# Mutational analysis of a minibinder against an HxlR family regulator

The target was an HxlR family DNA-binding transcriptional regulator from Chitinophaga.

Target sequence: METATCTDKCRTVMPAAEDALYIIAGKWKVRIIIALASGDKRFNELQRTLTGISARVLSNELKDLELNGLVSRKTLDNGTVLYVRNAYADSLRNVMHELVQWGIGHKEKIRNREI

Starting minibinder, 94 residues: SRDARRARHVRRLLARWLRGVKRDPELARRVRRAARRIREYRRRGGDPEDAEARLGFKAGSPEVKVLRFVLLLSNYNPGVSEAEVAEAIERRLQ

Co-folded model of the target and the binder:
């Protein structure tokens, strides 16, 4: 009985983890958010900062980040379009910190042959 | 595949968003109209890169959000056209 309940709860939480991993495990999304931490940027500025990204991939990633509430577009009076990191993206900082801390500890256990 | 995973994620976001849209009749009318205009624009051969400007959609608006869903779902699902995605959104709001 308890085992079946635990399995059901695992199925309930796994979609939430999948949603988080969608954002953080990808090659470009977190790097885009980090690049925007230094200030709002034009598309071409982002592309230059993110060495190796194609324009098509960057365009799709920005649309995806927009739909996920992490990035916005701002149009200046002169028509210039800037991409902006939303405050909601700050919530990812703690998630990334904890991932790094776990990874550091895991590497140490491997080095010490604890696992 | 990565595209199948992306399509699944974007579909979930769309479904969640449309549930909220349906509870607001004015917003639902705007979103349905935007989807119809995108479908018609694309069926006439309009360039998708120009759609936002040509259709007069403002940054941050629900209309731009419809356009983003249409473009990404078609990109991640090569067997489905942007016009077909837009049409599906229209039907969901009727």
């Amino acid at each position: 009985m308890e085992t079946a309940t635990c399995t059901d709860k695992c199925r309930t939480v796994m979609p939430a983890a999948e949603d988080a991993l969608y954002i953080i495990a990808g090659k470009w999304k977190v790097r885009i958010i980090i690049a925007l931490a230094s200030g709002d940027k034009r598309f071409n500025e982002l592309q230059r900062t993110l060495t190796g990204i194609s324009a098509r991939v960057l365009s799709n990633e920005l649309k995806d980040l927009e739909l996920n509430g992490l990035v916005s577009r701002k149009t200046l009076d002169n028509g210039t379009v800037l991409y902006v990191r939303n405050a909601y993206a700050d919530s990812l900082r703690n998630v990334m910190h904890e991932l790094v801390q776990w990874g550091i500890g895991h590497k140490e256990k491997i080095r010490n042959r604890e696992i | 595949s990565r595209d199948a995973r992306r399509a699944r994620h974007v579909r979930r976001l769309l479904a969640r968003w449309l549930r909220g849209v349906k509870r607001d009749p004015e917003l639902a009318r705007r979103v349905r109209r935007a989807a119809r205009r995108i479908r018609e624009y694309r069926r006439r051969g309009g360039d998708p890169e120009d759609a936002e400007a040509r259709l007069g959609f403002k940054a941050g608006s629900p209309e731009v959000k419809v356009l983003r869903f249409v473009l990404l779902l078609s990109n991640y699902n090569p067997g489905v056209s942007e016009a077909e995605v837009a049409e599906a959104i229209e039907r969901r709001l009727q």

All structures and binding outcomes described here were computed, and none was measured.

## 1. Positions 8 and 72

The starting binder was mutated from R to Y at position 8 and L to K at position 72. R8, in helix 1, had no stable target contact, whereas L72, in helix 4, lay against target N60, K63, D64 and L67. The variant was predicted to bind far worse and was discarded. It could not be placed reliably on the target. Burying a charge at position 72 was a plausible cause, although the mutations were not tested separately.

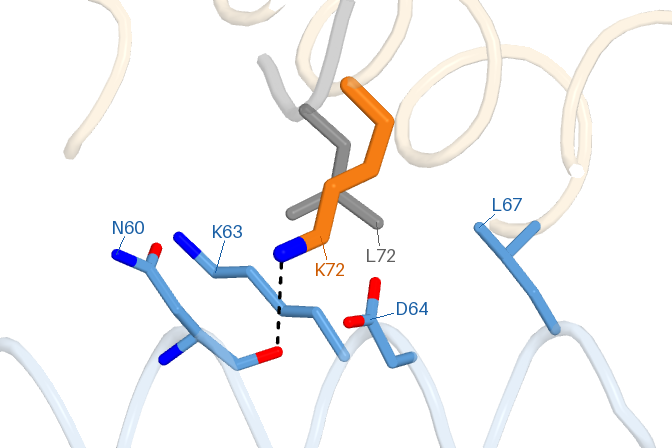
L to K at position 72, with the old side chain in gray, the new one in orange and target N60, K63, D64 and L67 in blue. Throughout, dashed lines are the polar contacts of just the one model drawn; the text counts only contacts that most of the models share.

## 2. Position 59

A loop residue that grazed target R73 was changed from A to P at position 59. Predicted binding was essentially unchanged, and the starting design remained the template. Proline made no persistent contact, suggesting that the alanine had contributed little.

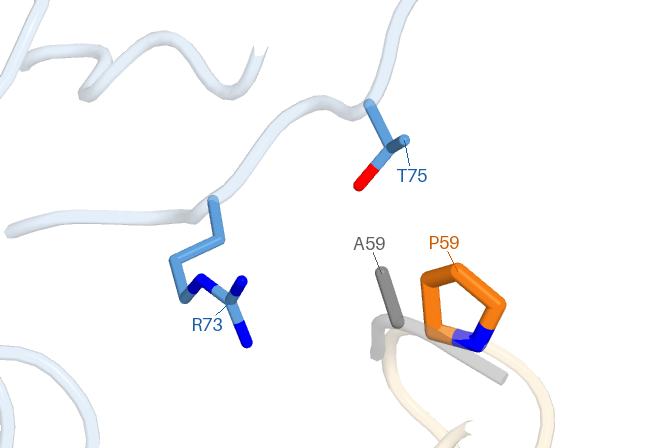
A to P at position 59, with target R73 and T75.

## 3. Positions 13 and 65

This variant combined L to Q at position 13, in helix 1, with K to F at position 65, in helix 4. Both original residues brushed target L67, and L13 also just reached target N68. The modelled interface improved greatly, and the variant became the template. Q13 hydrogen-bonded to the backbone of target L67, F65 packed against that leucine, and binder N75 gained a backbone hydrogen bond with target R56. Firmer engagement around L67 probably helped, but neither mutation could be credited alone.

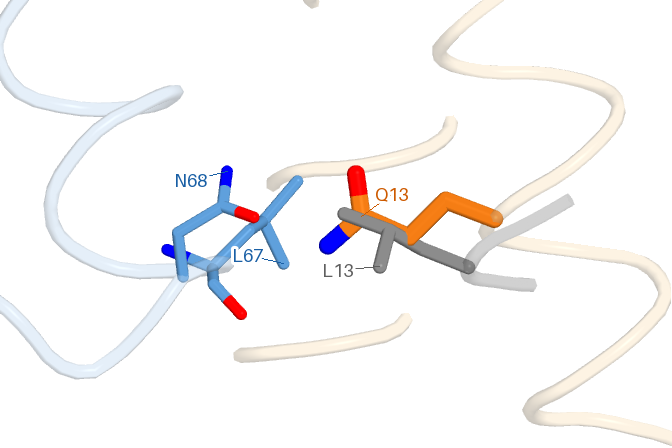
L to Q at position 13, with target L67 and N68.

## 4. Position 71

The mutation L to E at position 71 replaced a helix 4 leucine that rested against target K63. It was computed to be favorable and was carried forward. E71 preserved the packing and added a salt bridge to K63. Glutamate likely suited this site because its methylene groups could meet the lysine's hydrocarbon stem while its carboxylate paired with the charged tip.

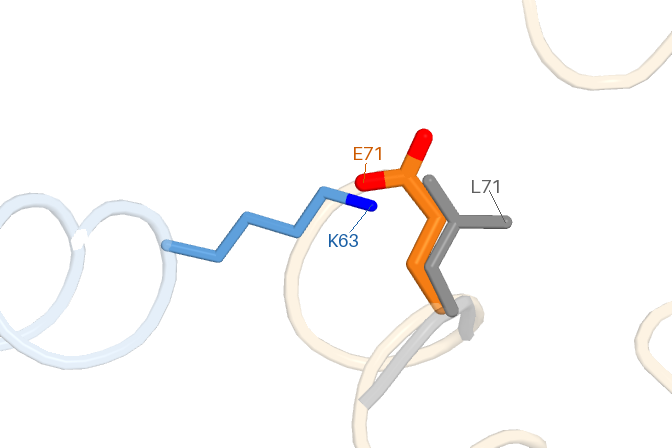
L to E at position 71, with target K63.

## 5. Positions 10, 65 and 68

The mutations were V to L at position 10, F to K at position 65 and R to Y at position 68. V10 lightly touched target Y22 and D64, and F65 lay against target L67. R68 packed against target K63, E66 and L67, forming a salt bridge with E66 but sitting near the like charge of target R73.

The variant was predicted to bind better and became the template. Y68 kept the packing and hydrogen-bonded to both E66 and R73. The restored K65 packed against L67, while L10 made only marginal contacts. Relief of repulsion from R73 may have outweighed the loss of binder N75's backbone bond and some packing by binder E71 and Y76, although the tyrosine's effect was not isolated.

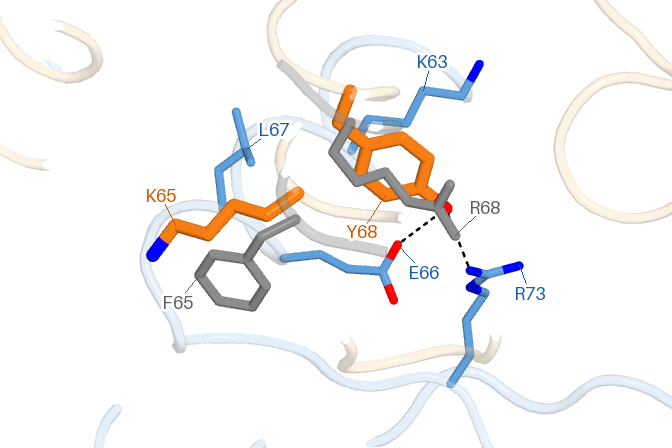
R to Y at position 68 and F to K at position 65, with target K63, E66, L67 and R73.

## 6. Position 64

In helix 4, V to Y at position 64 replaced a residue that only skimmed target R73. The modelled interface deteriorated sharply, so valine was retained. Y64 packed against and hydrogen-bonded to target E66, but binder Q13 lost a hydrogen bond to target N68. The bulky ring may have shifted the binder, gaining a local contact at a cost elsewhere.

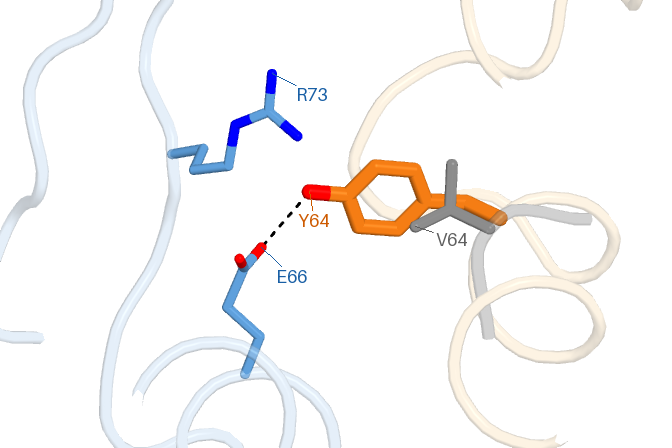
V to Y at position 64, with target E66 and R73.

## 7. Position 2

The mutation R to D at position 2 reversed a helix 1 charge that had no lasting target contact. It was computed to be neutral and was not adopted. D2 also found no stable partner, consistent with a position outside the interface.

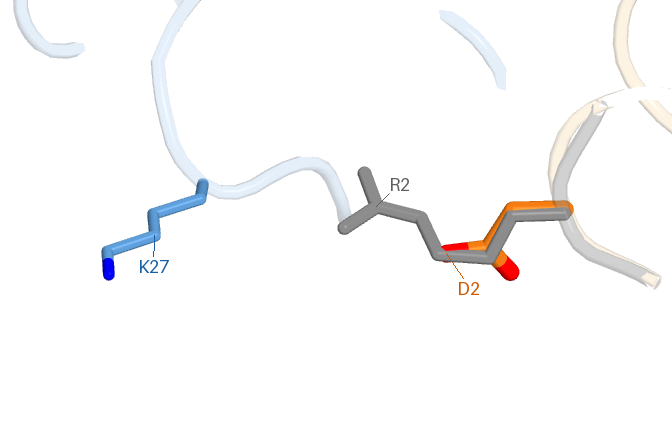
R to D at position 2, with target K27.

## 8. Positions 68 and 69

Here Y to E at position 68 accompanied F to I at position 69. Y68 packed against target K63, E66 and L67 and hydrogen-bonded to E66 and R73, while F69 contacted L67. Predicted binding was far worse, and the template was kept. Both new residues retained their packing partners, and E68 formed a salt bridge with R73 but lay close to the negative E66. That repulsion, or the removal of two aromatic rings, could explain the decline.

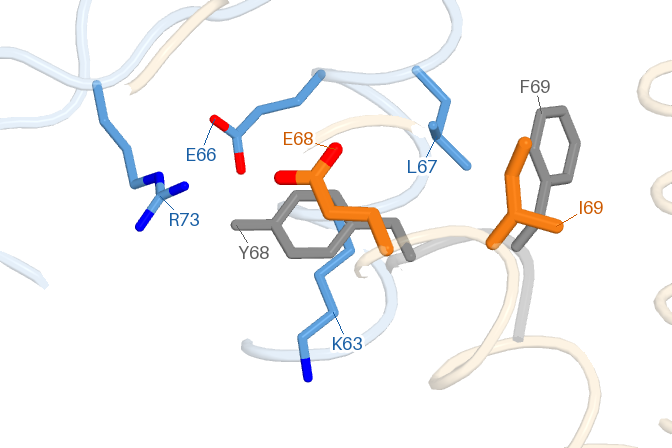
Y to E at position 68 and F to I at position 69, with target K63, E66, L67 and R73.

## 9. Positions 10 and 72

This variant paired L to V at position 10 with L to I at position 72. L10 grazed target Y22, D64 and L67, and L72 sat against target N60, K63 and D64. The pair was computed to be unfavorable and was dropped. V10 brushed only Y22, and I72 contacted L67 in place of N60. Side chains branching close to the backbone may have lacked leucine's reach at one or both sites.

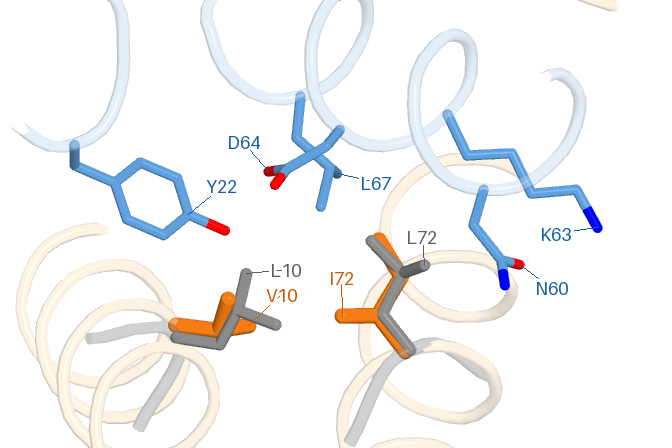
L to I at position 72 and L to V at position 10, with target Y22, N60, K63, D64 and L67.

## 10. Positions 10, 12 and 72

The mutations were L to W at position 10, R to Q at position 12 and L to T at position 72. L10 lightly touched target Y22, D64 and L67, R12 formed salt bridges with target E18 and D19, and L72 packed against target N60, K63 and D64.

The modelled interface deteriorated greatly, and the variant was rejected. W10 packed broadly and hydrogen-bonded to Y22 and D64, but Q12 and T72 scarcely reached the target. Binder Y68 and N75 also lost their hydrogen bonds to target E66 and N60, respectively. These losses apparently exceeded anything the tryptophan supplied.

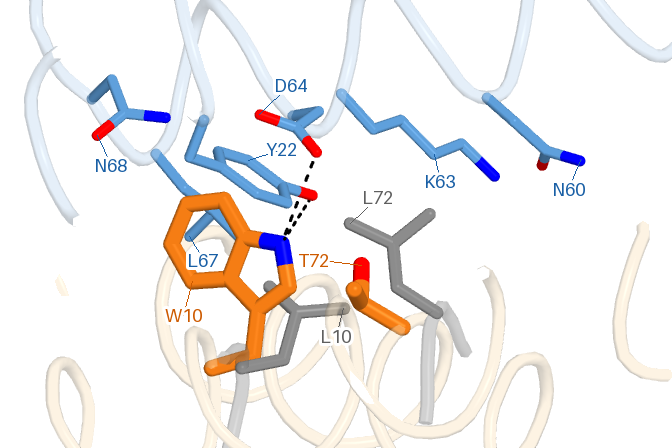
L to W at position 10 and L to T at position 72, with target Y22, N60, K63, D64, L67 and N68.

## 11. Position 59

The mutation A to V at position 59 enlarged a loop residue that now rested against target R73. Predicted binding stayed about level, and alanine was kept. Valine made the same contact, so its extra bulk seemed to offer little.

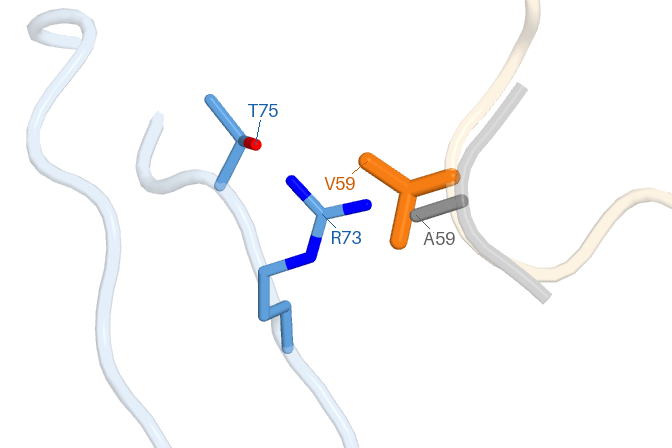
A to V at position 59, with target R73 and T75.

## 12. Positions 9, 10 and 12

Helix 1 received H to Y at position 9, L to T at position 10 and R to Y at position 12. H9 lay against target D19 and Y22, L10 skimmed target Y22, D64 and L67, and R12 paired with target E18 and D19. The variant was predicted to bind worse and was set aside. Y9 kept the packing and hydrogen-bonded to D19, and binder Y76 gained a bond to D64, but T10 and Y12 made only glancing contacts. The new hydrogen bonds probably could not replace the lost salt bridges.

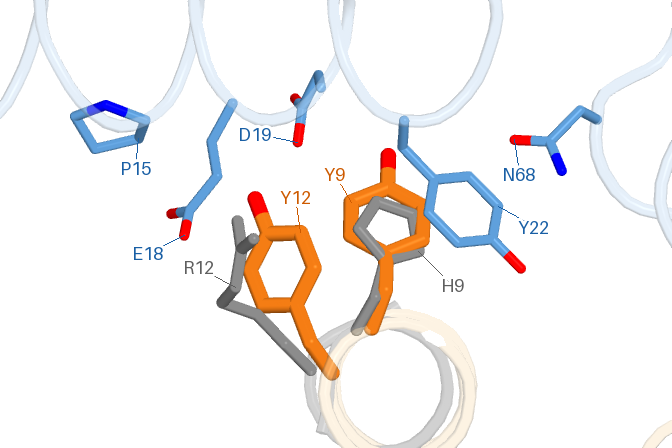
H to Y at position 9 and R to Y at position 12, with target P15, E18, D19, Y22 and N68.

## 13. Positions 9 and 75

This variant carried H to I at position 9 and N to Y at position 75. H9 contacted target D19 and Y22, and N75, in helix 4, hydrogen-bonded to target N60. The modelled interface deteriorated, leaving the template unchanged. I9 packed against target E18 and Y22, and Y75 against target R56 and N60, without the hydrogen bond. Helix 1 gained other contacts, including a salt bridge from binder R8 to E18. Removing polar partners from D19 and N60 may have cost more than these additions returned.

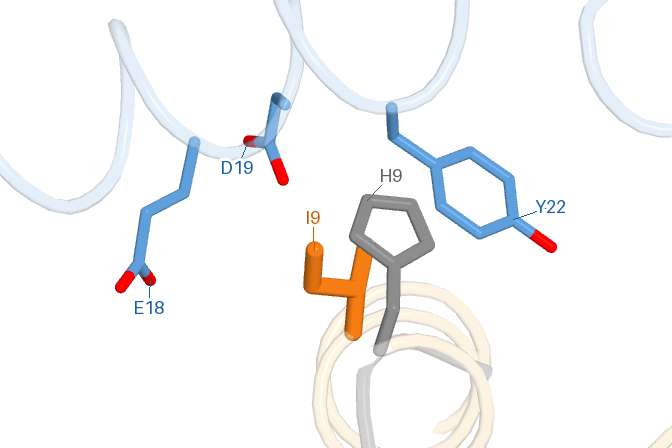
H to I at position 9, with target E18, D19 and Y22.

## 14. Position 65

The mutation K to E at position 65 reversed the charge of a residue lying against target L67. It was computed to be unfavorable, and lysine stayed. E65 still packed against L67, so the contacts did not explain the result. Longer-range repulsion from target D64 and E66 was one possibility.

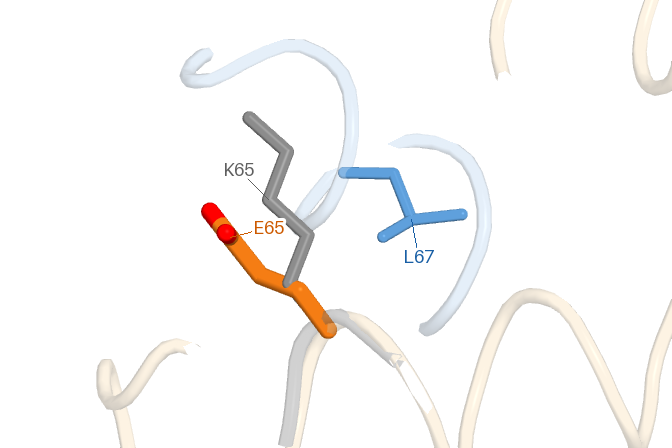
K to E at position 65, with target L67.

## 15. Positions 16, 59 and 64

The mutations were R to L at position 16, A to D at position 59 and V to A at position 64. R16, in helix 1, formed a salt bridge with target D19, while A59 packed against target R73 and V64 grazed it.

The variant was predicted to bind worse and was not retained. D59 gained a salt bridge to R73 and hydrogen bonds to target T75, and binder Q13 bonded to the backbone of target L67. However, L16 and A64 had no stable contacts, and binder Y68 lost its bond to target E66. The losses at D19 and E66 plausibly outweighed the gains.

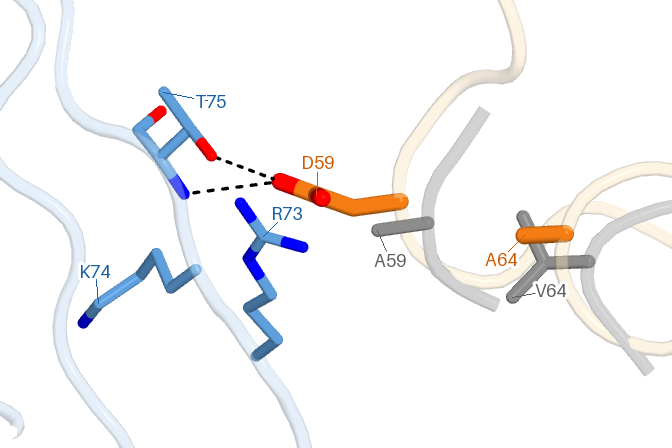
A to D at position 59 and V to A at position 64, with target R73, K74 and T75.

## 16. Positions 9, 42 and 68

This variant combined H to R at position 9, R to F at position 42 and Y to R at position 68. H9 lay against target D19 and Y22, R42 in helix 2 had no stable target partner, and Y68 hydrogen-bonded to target E66 and R73.

The combination was computed to be strongly unfavorable, and the template stood. R9 formed a salt bridge with D19 as binder R12 lost its own, and F42 remained unengaged. R68 paired with E66 but again placed a positive charge beside R73. Competition for D19 and renewed repulsion were both likely contributors.

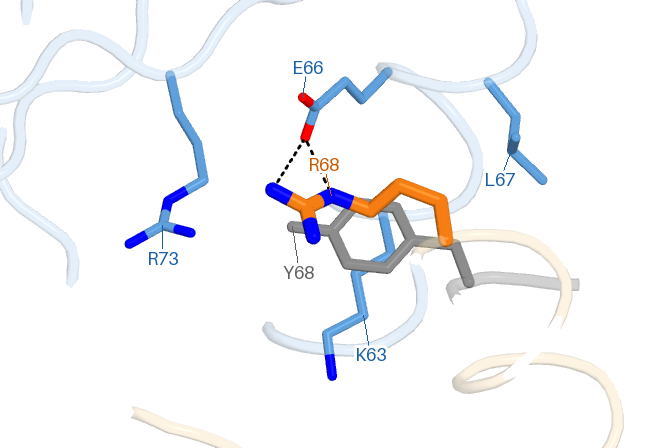
Y to R at position 68, with target K63, E66, L67 and R73.

## Final design and target preferences

Variant 5 was the best design overall, with a confidently modelled interface and far better predicted binding than the start. It carried V to L at position 10, L to Q at position 13, R to Y at position 68 and L to E at position 71.

Final sequence: SRDARRARHLRRQLARWLRGVKRDPELARRVRRAARRIREYRRRGGDPEDAEARLGFKAGSPEVKVLYFVELLSNYNPGVSEAEVAEAIERRLQ

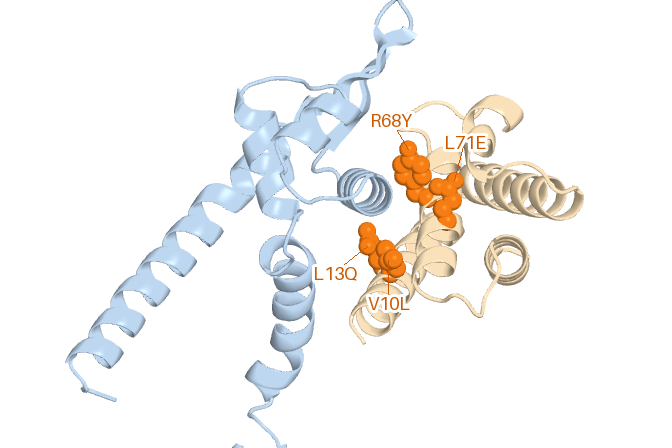
The final complex, with the target in pale blue, the binder in pale orange and side chains that differ from the start as orange spheres.

On binder helix 1, the predictions favored arginines at positions 12 and 16 facing the target's acidic E18 and D19 patch, histidine at 9 alongside R6 against target Y22, leucine at 10, and a hydrogen-bonding glutamine at 13 near target L67 and N68. On helix 4, they favored leucine at 72 against target N60, K63 and D64, glutamate at 71 for K63, and asparagine at 75 for N60. An uncharged tyrosine at 68 suited the oppositely charged target E66 and R73. Binder K65 and F69 covered L67, while binder E52 and A59 engaged R73.

The predictions disfavored a charge of either sign at 68, an acid at 65, a bulky ring at 64, replacement of leucine at 72, and new contacts made at the expense of helix 1's salt bridges. Of these preferences, only those at binder positions 64, 65 and 71 rested on single mutations, and the rest were inferred from combined mutations or modelled contacts.